# Fitting a minibinder to a HicA-family toxin

Let's begin with a histidine. It is the only one in our target, an addiction module toxin of the HicA family, and it sits on a strand just past a loop of glycine and lysine.

Here is the target: MPKLPTISSKEVIRILRKIGFEYAPKRGKGSHLAFVKKDGDKTRLVIVPKRMDIPKGTLLAILDQAGLTKDEFIDLL

And here is our starting minibinder, 82 residues long: GLSDEEEVAAILADAGEGRPSASEVYSLAQQAFRAGSALTARRLAEDVLREHPDDREVVRRARRLLRYLAAFPNDPEGFRDQ

Modelled complex:
Amino acid sequence: MPKLPTISSKEVIRILRKIGFEYAPKRGKGSHLAFVKKDGDKTRLVIVPKRMDIPKGTLLAILDQAGLTKDEFIDLL
Amino acid sequence: GLSDEEEVAAILADAGEGRPSASEVYSLAQQAFRAGSALTARRLAEDVLREHPDDREVVRRARRLLRYLAAFPNDPEGFRDQ
């Protein structure tokens, strides 16, 4: 099984910003934050729940949408 | 300028505290799909099923979106929200 450490929204936000995502306050809802990055002619939209411990399935989905592998994410921690 | 830690803290403080409703999560799934972010759309639709199972109307819509995403992940314009 893949071994990801326990990750909070704080770490995800820091890493998304580091790879060029910008916080989009008007695209989120409540405790669900939206981040956007231009990717050619399209916009990548990633939704991050405000959590101290993001479920691993949600984290993996966020990484895929951000264009990050698990290894790249770990290297950026 | 602000340090990276200060910027992240400001973002977290700006975000709301309220858990979004089933309809709001579904709306976010639709926005993600229209933006071309099918994986985000799929995760959010699955969140509706998992976290809001008693909201039958929104669950029905989320399941319909999931079926569509499985067949046509790159064609959001063909999805009818009915």

That histidine is target H32. On one side of it, the binder's first helix lies across target I13, Y23 and F35. On the other, its second and third helices cover target L45, I47 and Q65.

Every structure and binding outcome here is computed rather than measured. Each round makes mutations in the best design so far, which we'll call the incumbent.

## Round 1: L28→K + S37→N

Binder L28, in the second helix, rests against target G28, K29, H32 and I47. Binder S37, in a loop, hydrogen-bonds to target Q65 and the L45 backbone. The double variant shows far poorer predicted binding, and no reliable pose emerges. Burying a charge is a plausible cause, but we can't separate the two mutations.

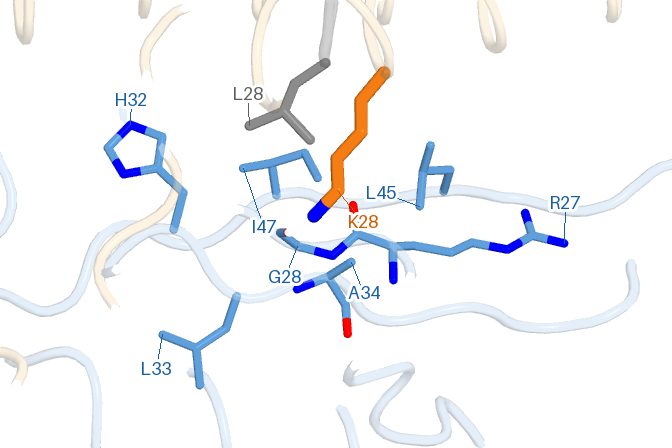
L28→K overlaid on the earlier pose near target G28, H32 and I47, with the old side chain gray, the new one orange and target residues blue. Here and below, any dashes link polar atoms that lie close in one sampled model; the description keeps to bonds found in a majority of the models.

## Round 2: I11→W + L28→D

Binder I11, in the first helix, nestles among target I13, Y23 and F35, while binder L28 meets H32 and I47. The binder bearing both mutations is predicted to engage the target far less tightly than the incumbent does. It can't be placed with confidence. Tryptophan may be too bulky, aspartate too polar, or both.

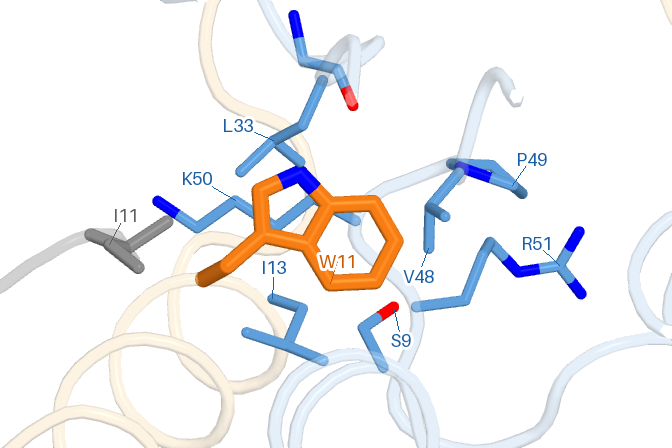
I11→W overlaid on the earlier pose, with target I13, L33 and K50.

## Round 3: R19→P + D47→E

Binder R19, in a loop, only grazes target S31, and binder D47, in the third helix, has no steady partner. This pair renders the binder more potent in predicted binding, so we carry both forward. P19 still only grazes S31, but E47 hydrogen-bonds to target H32. Glutamate's extra carbon probably supplies the reach, and proline may stiffen the loop; either could account for the gain.

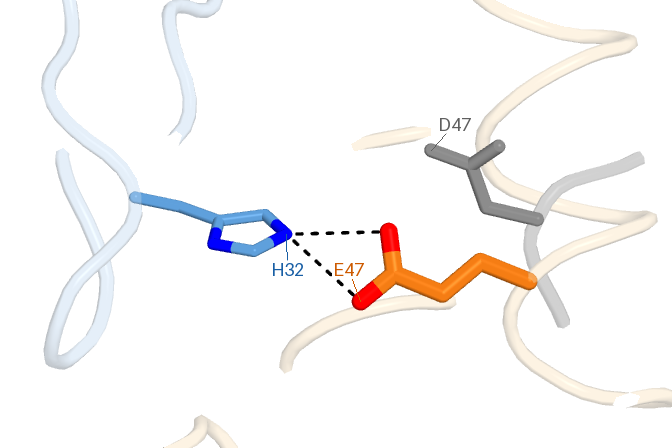
D47→E beside target H32.

## Round 4: V8→L

Binder V8, in the first helix, lies against target K10, I13 and R14. Put simply, V8→L is expected to make this binder stick less tightly. Leucine touches the same residues, so the contacts don't explain the loss.

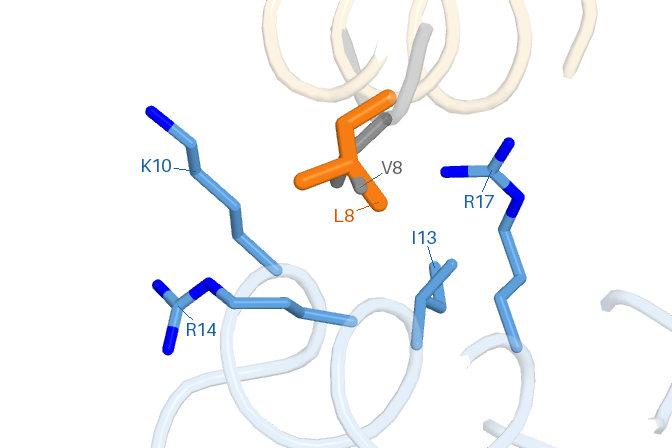
V8→L among target K10, I13, R14 and R17.

## Round 5: D4→F + E47→R

Binder D4, in the first helix, forms a salt bridge with target R17, and binder E47 has its bond to H32. Relative to the incumbent, the pair seems to strongly disfavor the modelled complex. No dependable pose remains. Trading two acids for an aromatic and a base probably suits this lysine- and arginine-rich site poorly.

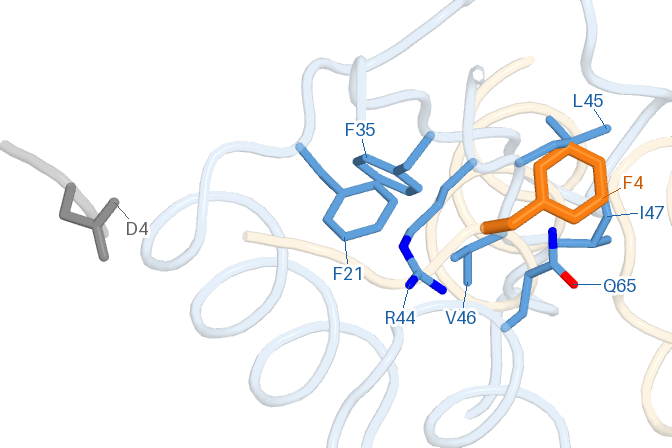
D4→F overlaid on the earlier pose, with target F21, F35 and L45.

## Round 6: E7→W

Binder E7, in the first helix, lies along target R17 and pairs with its charge. The E7→W variant shows poorer predicted binding. Yet tryptophan reaches target I13, R17 and F35, and binder L2 and S3 gain backbone hydrogen bonds to R17. Presumably these additions don't repay the lost salt bridge.

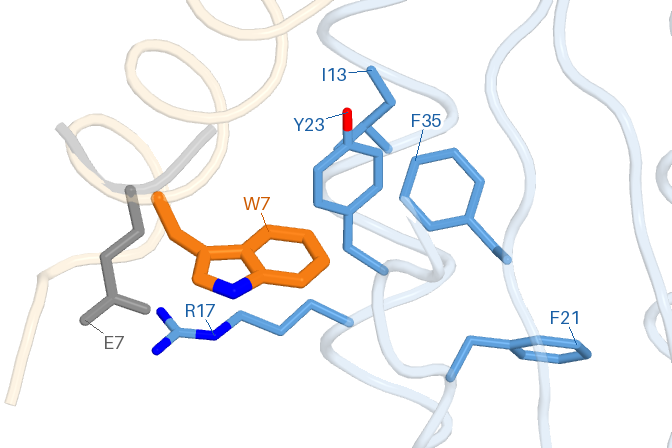
E7→W with target I13, R17 and F35.

## Round 7: L28→A

In the incumbent, binder L28 sits against target K29, H32 and I47. With alanine there, the binder is predicted to engage the target far less tightly, and its placement becomes uncertain. This mutation stands alone and adds no charge, which suggests that leucine's hydrophobic bulk itself matters.

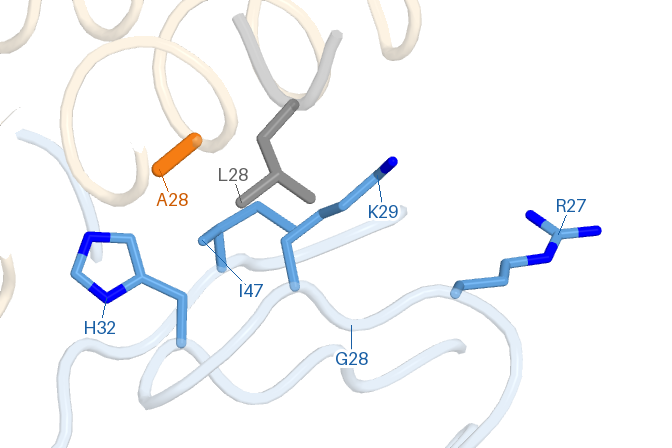
L28→A facing target K29, H32 and I47.

## Round 8: E7→Y + Q31→Y

Binder E7 pairs with target R17, and binder Q31, in the second helix, leans on L45. The two tyrosines render the binder much less potent in computed binding, leaving no trustworthy pose. Losing the acid at position 7 may hurt, as it seemed to in round 6; the share due to Q31→Y is unknown.

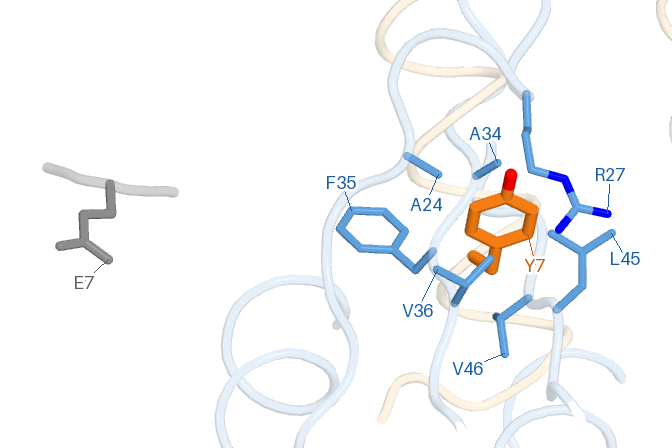
E7→Y overlaid on the earlier pose, with target R27, F35 and L45.

## Round 9: E24→V

Binder E24, in the second helix, rests on target K29. Put simply, the prediction is that E24→V makes this binder stick far less tightly. Valine still touches K29, but binder P20 no longer does, and binder G18 loses its backbone hydrogen bond to target S31. An acid near that lysine may help hold the two loops together.

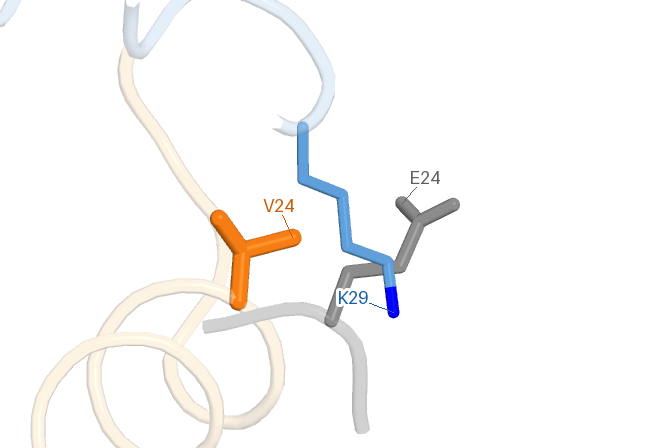
E24→V beside target K29.

## Round 10: D14→I + G18→Q

Binder D14, at the end of the first helix, hydrogen-bonds to target Y23. Binder G18, in the following loop, bonds backbone to backbone with target S31. Compared with the incumbent, the pair appears to strongly disfavor predicted complex formation, and no convincing pose is found. Isoleucine's side chain cannot hydrogen-bond, and glutamine may resist a turn that glycine allows. Either could be responsible.

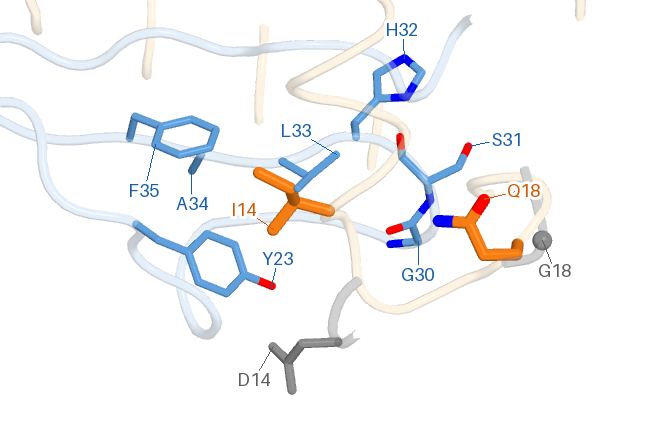
D14→I + G18→Q overlaid on the earlier pose, with target Y23, G30 and S31.

## Round 11: E5→T + P20→Q

Binder E5, in the first helix, just brushes target K10, while binder P20, in the loop, sits on K29 and H32. This variant shows far poorer modelled binding. T5 has no steady contact. Q20 adds hydrogen bonds to target H32 and the K29 backbone, but binder G18's bond to S31 disappears. Perhaps proline was maintaining the loop's shape, though we haven't isolated it.

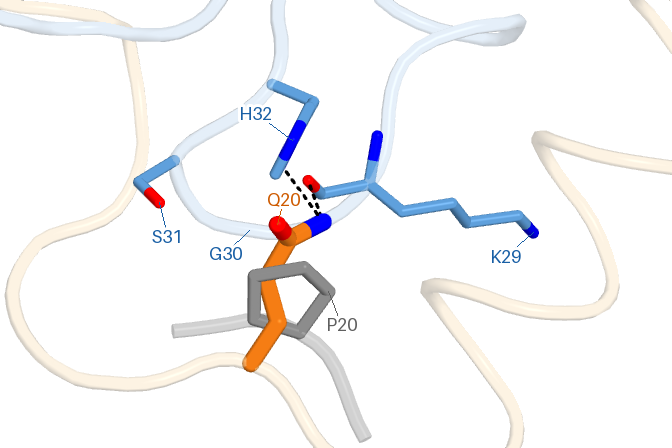
P20→Q with target K29, G30, S31 and H32.

## Round 12: L12→V

Binder L12, in the first helix, touches target K10, I13 and K50, and its backbone hydrogen-bonds to K50. The binder bearing L12→V is expected to engage the target about as tightly as the incumbent, which we keep. Valine retains only the K50 contacts, while the third helix gains some of its own. Leucine's extra reach may be dispensable, or those gains may compensate.

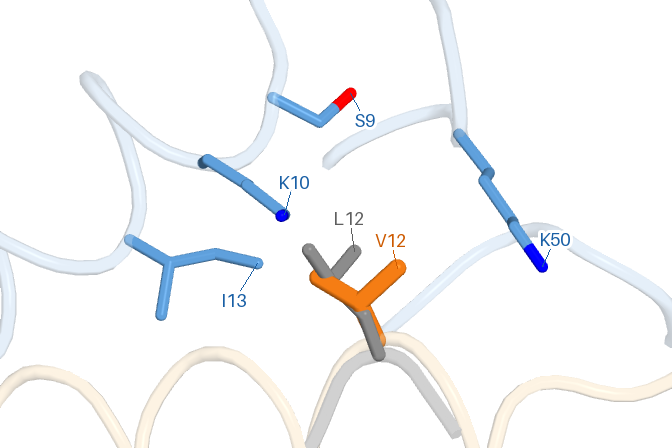
L12→V near target K10, I13 and K50.

## Round 13: T40→S + R43→Y

Both positions are in the binder's third helix. T40 hydrogen-bonds to the backbone of target A61, and R43 skims target G57, T58 and A61. Together the mutations render the binder more potent in predicted binding, and both join the incumbent. S40 now bonds to the target's L45 backbone and touches Q65, while Y43 rests on A61. A ring may suit that small nonpolar surface, and serine may allow a closer fit, but the credit belongs to the pair.

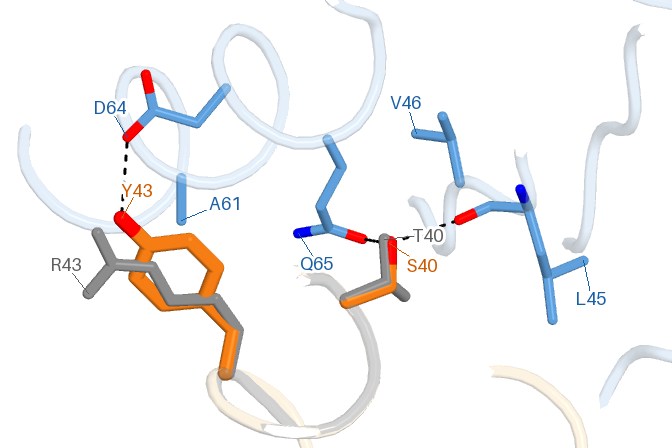
T40→S + R43→Y, with the old binder overlaid on the new pose, near target L45, A61 and Q65.

## Round 14: L28→Y + Y43→R

Binder L28 contacts target G28, K29, H32 and I47, and binder Y43 covers A61. Put simply, these mutations are predicted to make the binder stick far less tightly. The pose shifts: Y28 hydrogen-bonds to target Q65 and the I47 backbone, R43 makes only glancing contact, and binder Q31 and S37 lose their bonds to the target backbone. The larger ring may displace the binder, although giving up Y43 could also contribute.

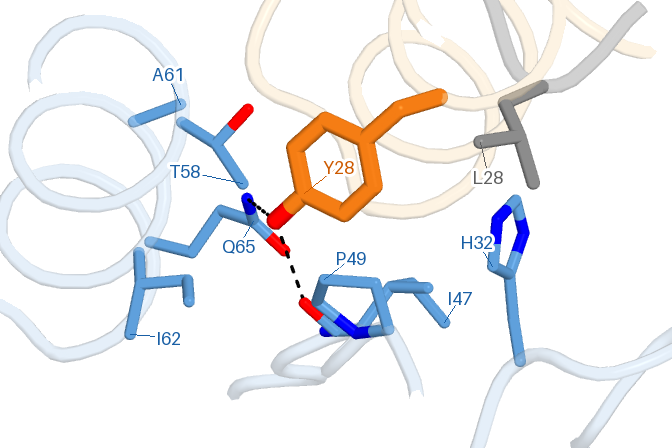
L28→Y, with the old binder overlaid on the new pose, near target H32, I47, P49 and Q65.

## Round 15: Q31→E

Binder Q31 touches target R27 and L45 and hydrogen-bonds to the R27 backbone. Relative to the incumbent, Q31→E seems to favor the modelled complex, and we carry it forward. E31 trades those contacts for a salt bridge with R27. The two side chains are nearly the same shape, so charge is the likely explanation.

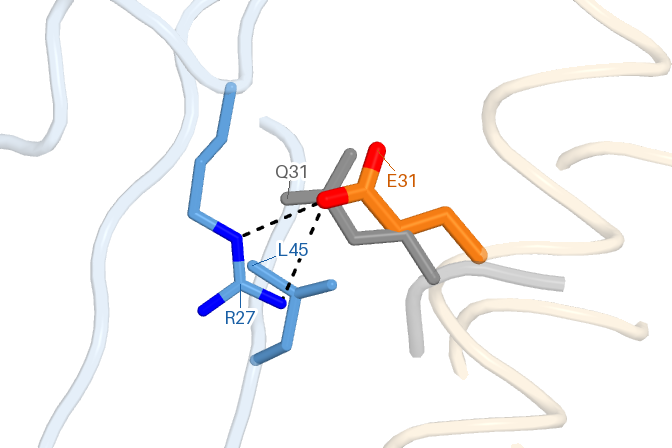
Q31→E with target R27 and L45.

## Round 16: D14→W + P20→Y

Binder D14 bonds to target Y23, and binder P20 lies against K29 and H32. The double variant shows far poorer predicted binding, with no reliable pose to inspect. Large aromatics may crowd the meeting loops, or the loss may come from removing the hydrogen bond or proline's rigidity.

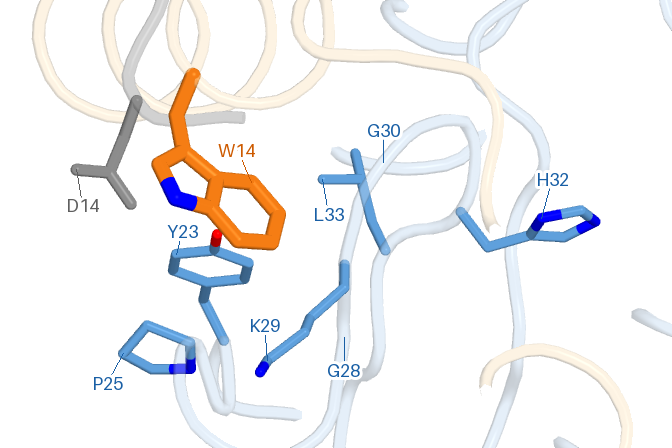
D14→W near target Y23, P25 and L33.

## Round 17: E31→T

Binder E31 holds the salt bridge to target R27. The binder bearing E31→T is predicted to engage the target far less tightly than the incumbent does. Threonine scarcely reaches R27 or L45, and binder L39 and S40 lose their backbone hydrogen bonds to target Q65. It probably lacks both the length and the charge that suit this position.

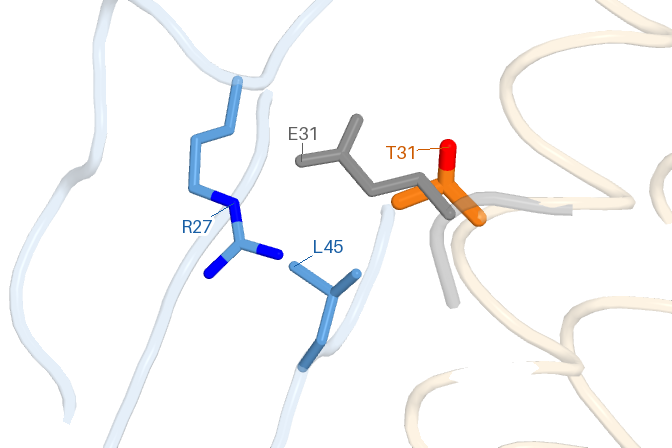
E31→T with target R27 and L45.

## What this target wants from a binder

Our best design is the one from round 15, carrying R19→P + Q31→E + T40→S + R43→Y + D47→E. It is predicted to bind far better than the start, with a confidently modelled interface.

Here is its sequence: GLSDEEEVAAILADAGEGPPSASEVYSLAQEAFRAGSALSARYLAEEVLREHPDDREVVRRARRLLRYLAAFPNDPEGFRDQ

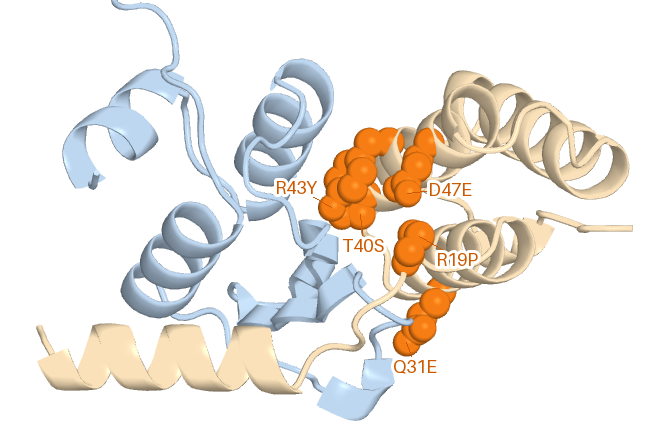
The whole final complex, with the target pale blue, the binder pale orange and side chains that differ from the start as orange spheres.

So what should we take away? At the centre, the predictions favor leucine at binder position 28, against target H32 and I47. Every variant that replaces it fares far worse, though only alanine is tried alone. Binder V8 and I11 provide further nonpolar packing around target I13. Position 8 prefers valine to leucine, while position 12 accepts either.

Around that core, the predictions favor acids: binder E7 at target R17, E24 beside K29, and E31 at R27. They also favor binder E47 reaching our histidine, S40 bonding to the target's L45 backbone, and Y43 lying across target T58, A61 and I62, although each of these arrives in a double mutation.

Finally, the predictions favor preserving binder D14 against target Y23, along with the glycine- and proline-rich loop whose backbone pairs with target G30 and S31. They argue against removing the interface acids, disturbing that loop, or adding bulk merely to touch more surface. As rounds 6, 11 and 14 show, a design can gain new contacts and still lose predicted affinity.